Nanobody mutations against an AbiEi antitoxin C-terminal domain-containing protein

Target, AbiEi antitoxin C-terminal domain-containing protein: MSRIPMPPQLPNGSFLVDDAARLGLSVKQLTRDGIFAPSRGIRVPLHSTGSVADNVRAYSRLDPTCVLTHSTSARIFCICLPGWMDRDWRIHMARPADGCKPRRRNVVGHQLSFKPGEVVMFDGVRLTSPARTWLDLAALLSIDELVAAGDSIVVEHGEDFPVPRQALAAIADLKGIVGRHPGIPACAGSGRRGSPWT

Starting nanobody, numbered sequentially rather than by an antibody scheme: QVQLVESGGGLVQAGGSLRLSCAASGRDFSILLMGWFRQAPGKERDIVAAIKWSGGSTYYADSVKGRFTISRDNAKNTVYLQMNSLKPEDTAVYYCNALVRDRSDLTPYFSWGQGTQVTVSS

Folding the sequences together gives this model.
Amino acid sequence: MSRIPMPPQLPNGSFLVDDAARLGLSVKQLTRDGIFAPSRGIRVPLHSTGSVADNVRAYSRLDPTCVLTHSTSARIFCICLPGWMDRDWRIHMARPADGCKPRRRNVVGHQLSFKPGEVVMFDGVRLTSPARTWLDLAALLSIDELVAAGDSIVVEHGEDFPVPRQALAAIADLKGIVGRHPGIPACAGSGRRGSPWT
Amino acid sequence: QVQLVESGGGLVQAGGSLRLSCAASGRDFSILLMGWFRQAPGKERDIVAAIKWSGGSTYYADSVKGRFTISRDNAKNTVYLQMNSLKPEDTAVYYCNALVRDRSDLTPYFSWGQGTQVTVSS
């Protein structure tokens, strides 16, 4: 007759199973319908209204040495992606170059080195800056796709979005390329899903 | 660290052809993309053409489509720009540009050449 409502203490986004007691959640509540387990030790409420960052934050908390990269960072910064990449919701993460890639279900691991200013904290996650994200995507995108991504960085992250000074310098090197494709639409922020599991 | 050396510029009559070359040299790098920009007197530097090193995706500015062809020789780390049907409007300093990755630390960065003059007389 009656439905059991979701616990009010349930986070609006991803969380670690190891934090369940601190969050006031029982084991039974963690295994109920409406809570998805994308990786061992991580849970995401299926009807979360959280941002992309909210829904992947548990991955950053689980391994504080890892940095979100590529399409994961691009989504968080609303950088325009081609449809084929936008539909692939695997979490891109890198560990600084020491030979060990992150390995986990739903994670694409990378081995990357970072210069000062290329890793930032934004919305509670550790990720590559917009400029470094663009440079990393250059290995994956066609030139037209890379120009579209660059145009979105200039539009979305200019005056209204704080980025480190070093990242802005890298974007300045991009300007000779950006703007040659004014017909490629900027990424719209409002319709973007926060989770591939909804 | 990566050095880009352009060659092949010069003076040519309208309707003529030139072939520009740009060789990348240095230690422990890989090329992600290379391209050509040009700057006419009193104007900003504009993209002309670019090519992805892997897969060969190309880009051309509208003003040069059908007349210019970009190509690469991966073994020589060299990009070429074949310029046909040249017009006086093509007169500019042409700059080679590369996005490269340092193999030792995997950091991507841009490098620019010194430029080569192309002059098209009417």
């Amino acid at each position: 007759m009656s439905r059991i409502p979701m616990p009010p203490q349930l986070p609006n986004g991803s969380f670690l199973v190891d934090d369940a007691a601190r969050l006031g959640l029982s084991v039974k509540q963690l295994t109920r319908d409406g809570i998805f387990a994308p990786s061992r030790g991580i849970r995401v409420p299926l009807h979360s209204t959280g941002s992309v960052a909210d829904n992947v934050r548990a991955y950053s908390r689980l391994d504080p040495t890892c940095v979100l990269t590529h399409s994961t960072s691009a989504r968080i910064f609303c950088i325009c992606l081609p449809g084929w990449m936008d539909r692939d919701w695997r979490i891109h993460m890198a560990r600084p170059a020491d030979g060990c890639k992150p390995r986990r279900r739903n994670v694409v691991g990378h081995q990357l080195s970072f210069k000062p200013g290329e890793v930032v904290m934004f919305d509670g996650v550790r990720l590559t800056s917009p400029a470094r994200t663009w440079l990393d995507l250059a290995a994956l995108l066609s030139i037209d796709e890379l120009v579209a991504a660059g145009d979105s960085i200039v539009v979305e992250h200019g005056e209204d979005f704080p980025v480190p000074r070093q990242a802005l310098a890298a974007i300045a090197d991009l300007k000779g390329i950006v703007g040659r494709h004014p017909g490629i639409p900027a990424c719209a922020g409002s319709g973007r899903r926060g989770s591939p599991w909804t | 660290q990566v050095q880009l050396v352009e060659s092949g510029g010069g003076l040519v009559q309208a309707g003529g052809s030139l072939r520009l070359s740009c060789a990348a040299s240095g230690r422990d790098f890989s090329i992600l993309l290379m391209g050509w920009f040009r700057q006419a007197p009193g104007k900003e530097r504009d993209i002309v053409a670019a090519i992805k090193w892997s897969g060969g995706s190309t880009y051309y500015a509208d003003s040069v489509k059908g007349r210019f062809t970009i190509s690469r020789d991966n073994a020589k780390n060299t990009v070429y720009l074949q310029m046909n049907s040249l017009k006086p409007e093509d007169t500019a300093v042409y700059y080679c540009n590369a996005l490269v990755r340092d193999r030792s630390d995997l950091t991507p960065y841009f490098s620019w050449g010194q430029g080569t003059q192309v002059t098209v007389s009417s």

All structures and outcomes below were predicted rather than measured, and real binding may differ.

Round 1. D105T+L106W+F110G was predicted to be very harmful relative to the starting design, the first parent sequence. In the binder's CDR3, D105 had made a backbone hydrogen bond with target S113, L106 had rested on target L112, and F110 had lain against target W134, L135 and I177. The mutant could not be placed reliably. Stripping the ring from that hydrophobic patch was a plausible cause, though the three mutations were not separated.

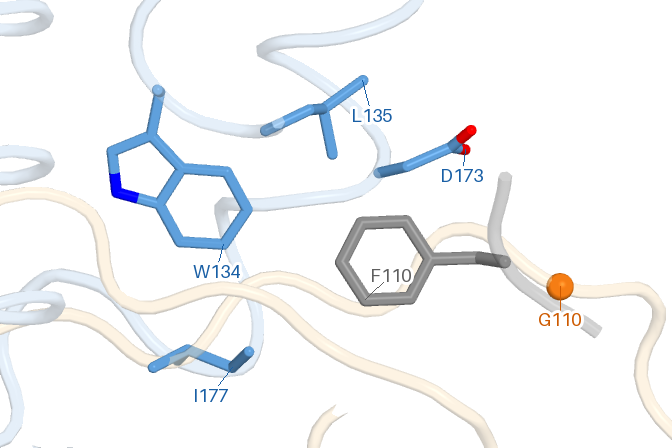
F110G laid onto the parent's pose near target W134, L135 and I177, with the old side chain gray, the new residue orange and target residues blue. In every panel, a dashed line is a polar contact in that particular model; only those that persist from model to model count as bonds in the text.

Round 2. F110R alone was predicted to destabilize the complex greatly. It put a flexible, charged side chain where phenylalanine had covered target W134, L135 and I177, and no dependable binding mode emerged. This nonpolar surface probably offered arginine little in return for shedding its water.

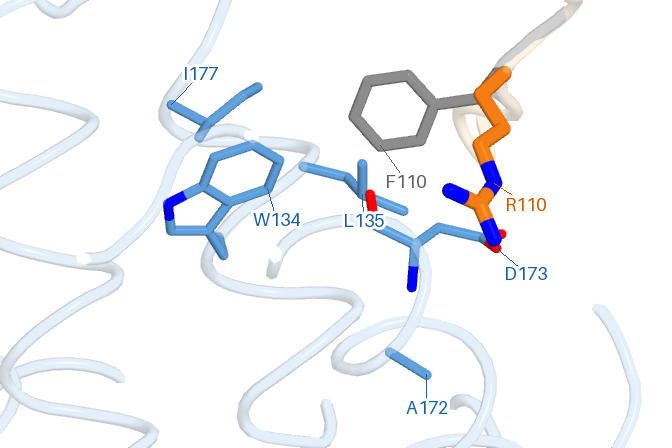
F110R overlaid on the parent's pose, with target W134, L135, D173 and I177.

Round 3. A50K+D105Y+P108F was far inferior by the score. In the parent sequence, A50 of CDR2 only grazed target I143, D105 hydrogen-bonded to target S113, and P108 of CDR3 sat against target R132 and L135. Every replacement was larger, so crowding was possible, but the mutant's placement was too uncertain to show it.

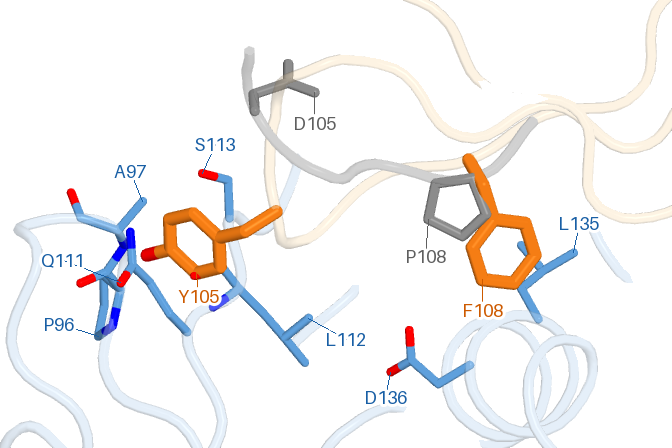
P108F and D105Y laid onto the parent's pose, near target L112, S113, L135 and D136.

Round 4. The pair D105G+P108A was predicted to be harmful. The binder's contacts with target S113, R132 and L135 could no longer be traced with confidence. Adding glycine and removing proline both free the backbone, so CDR3 may have become less able to hold its binding shape.

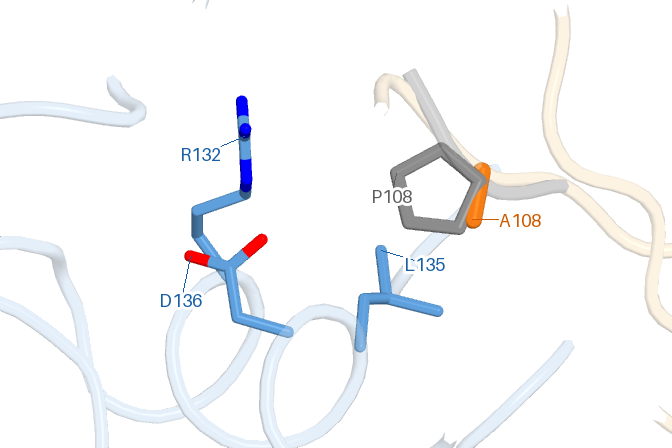
P108A beside target R132, L135 and D136.

Round 5. K52L, in CDR2, was predicted to destabilize the complex severely. The lysine had hydrogen-bonded to the backbone of target A138 and L141 while leaning on target I143. With leucine, the nanobody found no convincing position. Carbonyls exposed at the end of a helix suit a positively charged donor, and leucine's inability to serve them was the likely problem.

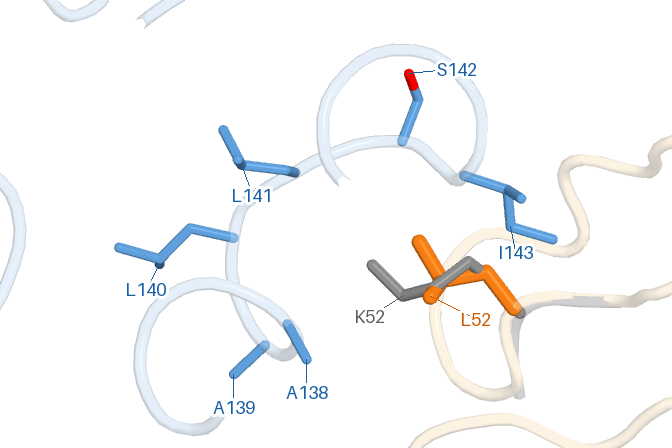
K52L superimposed on the parent's pose, with target A138, L141 and I143.

Round 6. L32I, in CDR1, was predicted to be helpful, and the mutant became the parent sequence. Leucine had touched target A139, whereas isoleucine touched the neighbouring A138. Branching closer to the backbone may have fitted this small nonpolar surface, but the exchange of contacts did not clearly explain the gain.

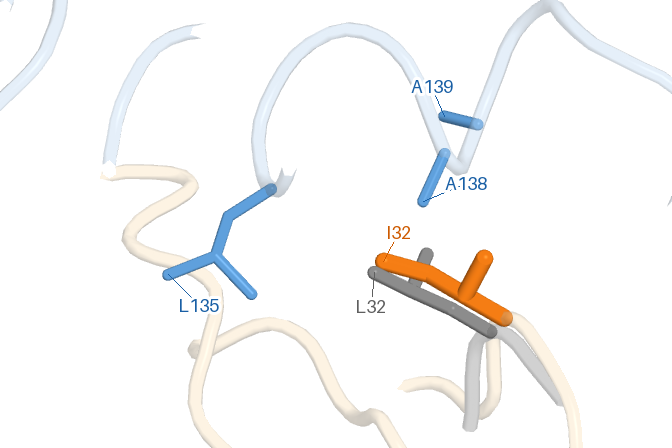
L32I next to target L135, A138 and A139.

Round 7. Against the new parent sequence, S57I+L106F was much inferior by the score. S57 of CDR2 had lain at the fringe of target S142 and I143, and binder L106 had packed against target L112. No reliable complex was obtained. Either site may have been unable to accommodate a bulkier hydrophobic side chain.

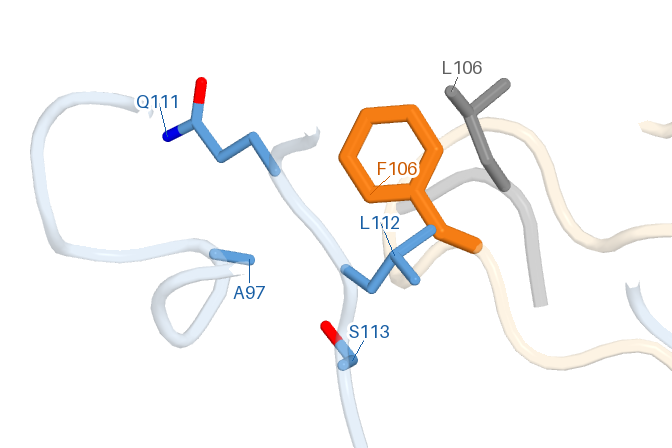
L106F with target Q111, L112 and S113.

Round 8. L33Y+Y109M was predicted to be strongly harmful. L33 of CDR1 had only brushed target L146, as had Y109 of CDR3 with target K115, yet the mutant had no well-defined placement. Such light contacts did not account for so large an effect.

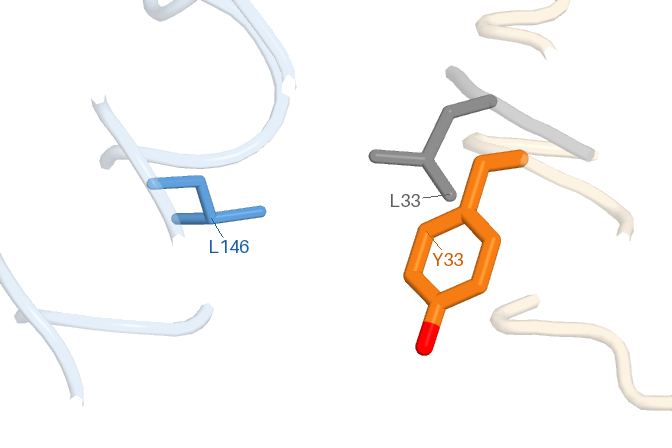
L33Y near target L146.

Round 9. D105S+P108L+F110E was predicted to destabilize the complex greatly. In the parent sequence, D105 hydrogen-bonded to target S113, P108 met target R132 and L135, and F110 covered target W134 and L135. The mutant's binding mode was unresolved. A carboxylate facing hydrophobic residues seemed unfavorable, as arginine had in round 2, although the other mutations may have contributed.

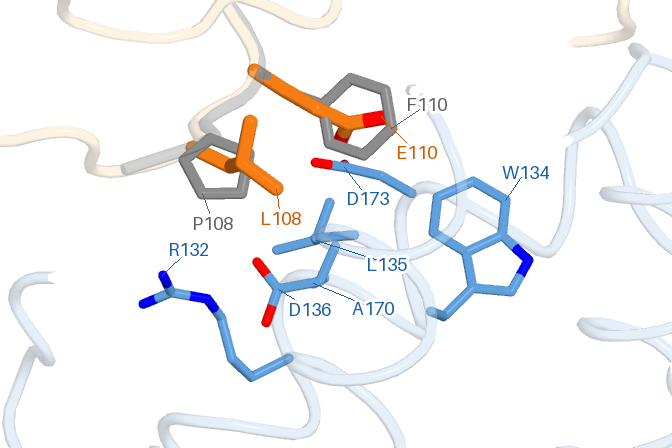
F110E and P108L laid onto the parent's pose, with target R132, W134, L135 and D136.

Round 10. Y109F was inferior by the score. Removing the hydroxyl turned a marginal contact with target K115 into no consistent contact at all, while binder I32 gained packing against target A139. The hydroxyl may have had a useful polar role, but the contacts gave little explanation.

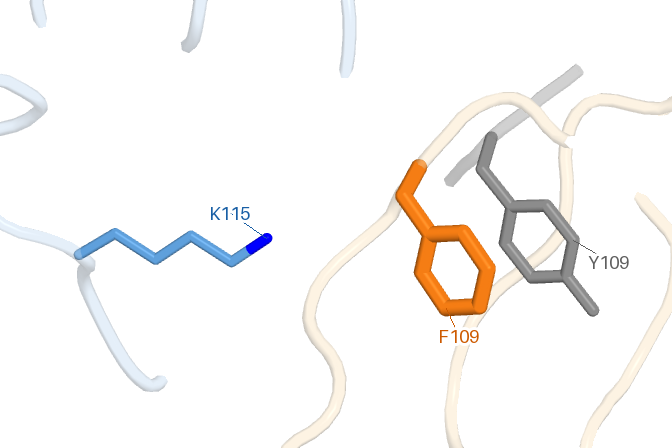
Y109F beside target K115.

Round 11. I32P was predicted to be very harmful. Isoleucine had rested on target A138, and the proline mutant could not be positioned with any certainty. Proline lacks an amide hydrogen and restricts the backbone, so it may have distorted CDR1 in a way that leucine and isoleucine did not.

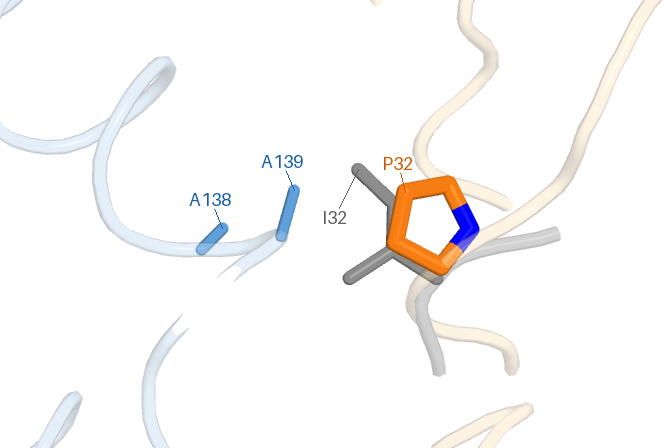
I32P with target A138 and A139.

Round 12. By the score, F110L was far inferior to the parent sequence. The ring had packed against target W134 and L135, whereas leucine merely skimmed target L135, Q166, A167 and A170. Elsewhere, binder Y59 lost target I143, binder I32 gained target A139, and the salt bridge to target R180 passed from binder D46 to D62. Hydrophobicity alone appeared insufficient at position 110, which probably needed the reach and flat face of a ring.

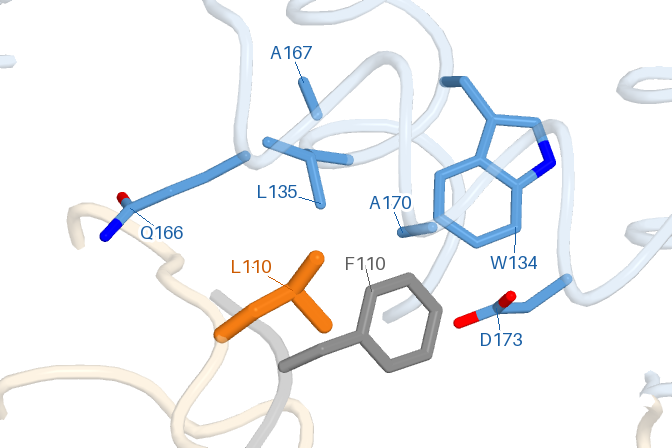
F110L among target W134, L135, Q166, A167 and A170.

Round 13. L99S, in CDR3, was predicted to destabilize the complex severely. Leucine had lain against target L135, and the serine mutant gave no trustworthy arrangement. A short polar side chain presumably left a gap in the hydrophobic cluster that binder L99, P108 and F110 formed around that target residue.

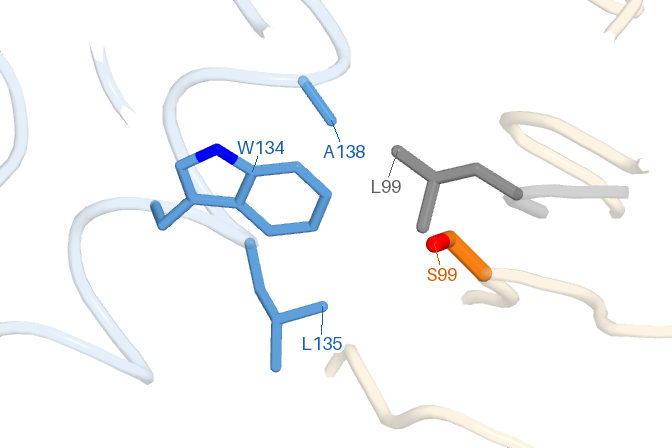
L99S near target W134, L135 and A138.

Round 14. The CDR2 pair A50W+S57N was predicted to stabilize the complex and joined I32 in the parent sequence. Both original residues had made only glancing contacts. Binder W50 now reached target I143 and I177, while N57 lay against target S142 and hydrogen-bonded to the backbone of target I143. Binder I32 also picked up target A139. The added nonpolar burial, the new hydrogen bond or both could have supplied the benefit.

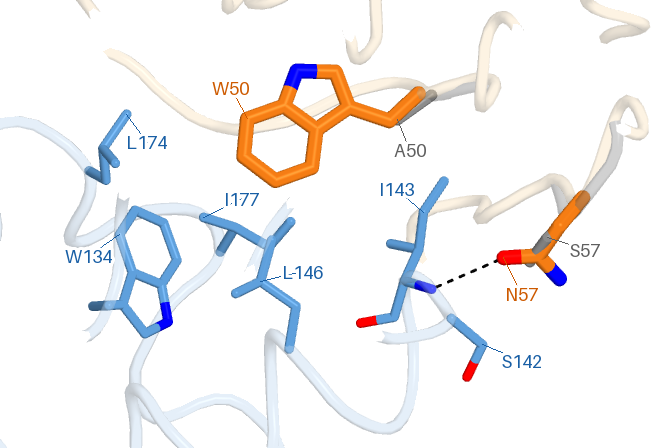
A50W and S57N with target S142, I143, L174 and I177.

Round 15. K52L, repeated on this parent sequence, was again predicted to be very harmful. Lysine had still been bonded to the backbone of target A138 and L141 and in contact with target I143, and without it the binder's placement became unreliable. The neighbouring W50 and N57 evidently could not compensate, which suggested that K52 was a central anchor.

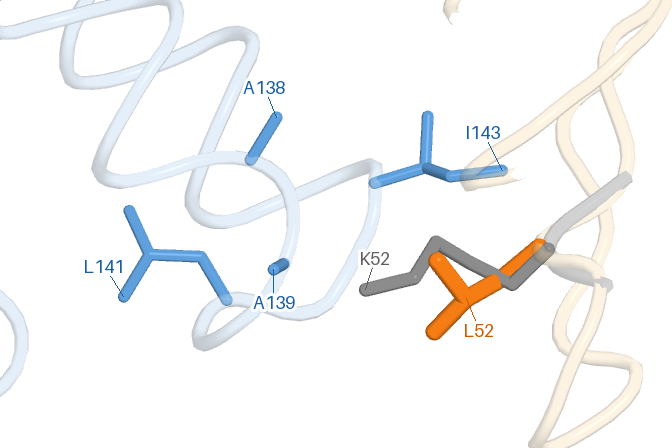
K52L overlaid on the parent's pose, near target A138, A139, L141 and I143.

Round 16. L99P was predicted to destabilize the complex. Leucine's packing against target L135 disappeared, and proline found no lasting partner. Binder F37, W50 and Y59 gained contacts with target G176, W134 and H181, respectively, while binder N57 lost target S142. These gains apparently did not offset the missing leucine contact or possible strain in CDR3.

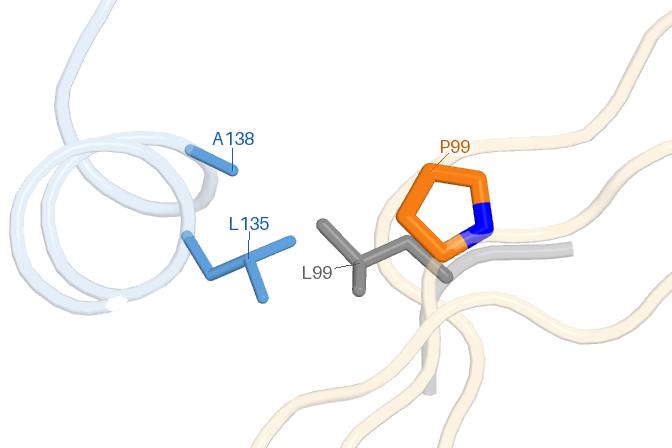
L99P beside target L135 and A138.

Round 17. L99Y+R101P+L106T, all in CDR3, was far inferior by the score. Tyrosine retained the contact with target L135, hydrogen-bonded to its backbone and reached target A138. Binder P101 lost arginine's faint contact with target A139, and T106 stayed peripheral, as L106 had been in this parent sequence. The whole nanobody shifted, however, and its I32, N57 and D105 lost their packing against target A138, S142 and S113, respectively. Local gains seemed to be outweighed by a poorer overall fit, with no single mutation identifiable as the cause.

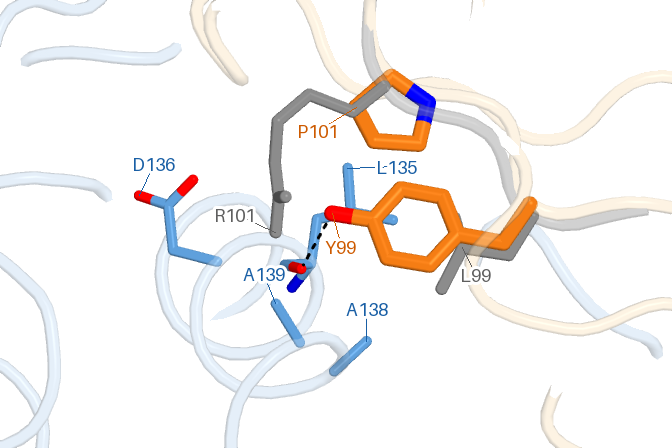
L99Y and R101P, with the parent laid onto the new pose, near target L135, A138 and A139.

Round 18. I32L+W50A+Y59R was superior by the score and was kept. In CDR2, R59 preserved tyrosine's contact with target I143, extended to target I177 and formed a salt bridge with target D144. The restored A50 only grazed the surface that tryptophan had covered, and the restored L32 kept target A139 but not A138. Binder L33 gained target I143 and L174, and framework F37 gained target D173, while binder N57 lost target S142 and F110 lost target W134. Arginine's aliphatic stem and charged tip plausibly suited a hydrophobic patch bordered by an acid, although it was never tested alone.

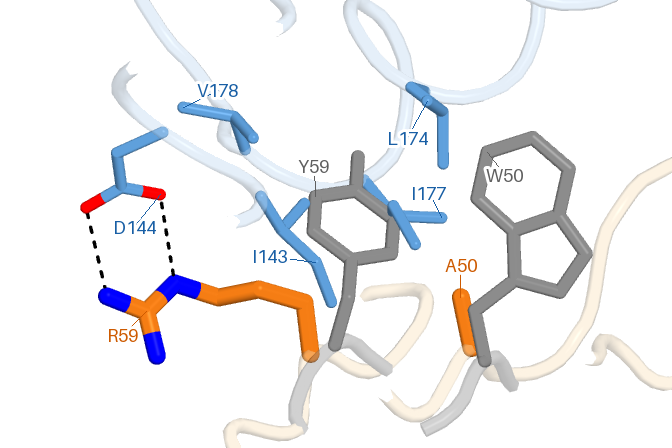
Y59R and W50A, with the parent laid onto the new pose, near target I143, D144, L174 and I177.

The round 18 design was the best overall and far superior to the start by the score. Its interface was predicted with confidence. Because positions 32 and 50 had reverted, it differed from the start only by S57N+Y59R.

Final sequence: QVQLVESGGGLVQAGGSLRLSCAASGRDFSILLMGWFRQAPGKERDIVAAIKWSGGNTRYADSVKGRFTISRDNAKNTVYLQMNSLKPEDTAVYYCNALVRDRSDLTPYFSWGQGTQVTVSS

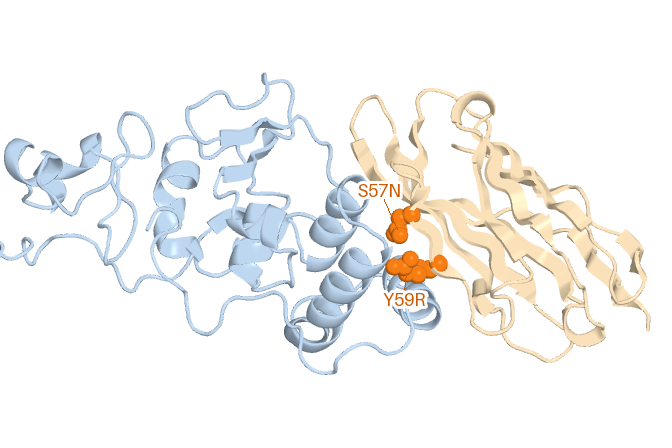
The whole final complex, with the target pale blue, the binder pale orange and the side chains changed by S57N+Y59R as orange spheres.

Taken together, the predictions favored a binder whose CDR2 offered polar groups around the hydrophobic target I143. That meant lysine at position 52 for the backbone of target A138 and L141, asparagine at 57 for the backbone of target I143, and arginine at 59 to lie across target I143 and I177 and pair with D144. The last two were supported jointly, not individually. Binder position 50 appeared in improved designs as both alanine and tryptophan, so its best size may depend on its neighbours.

In CDR3, the predictions favored nonpolar packing around target L135, with leucine at 99, proline at 108 and phenylalanine at 110. Binder D105 and L106 held the target loop at L112 and S113, although neither was mutated alone, and tyrosine was preferred to phenylalanine at 109. In CDR1, leucine or isoleucine at 32 suited target A138 and A139, and L33 met target I143 and L174. Framework F37 and I47 added packing near target D173.

The predictions argued against replacing binder K52 with a nonpolar residue such as leucine, putting a charged or smaller side chain at 110, using serine at 99, or introducing proline at 32 or 99. Every attempt to change several CDR3 residues at once was also predicted to be harmful.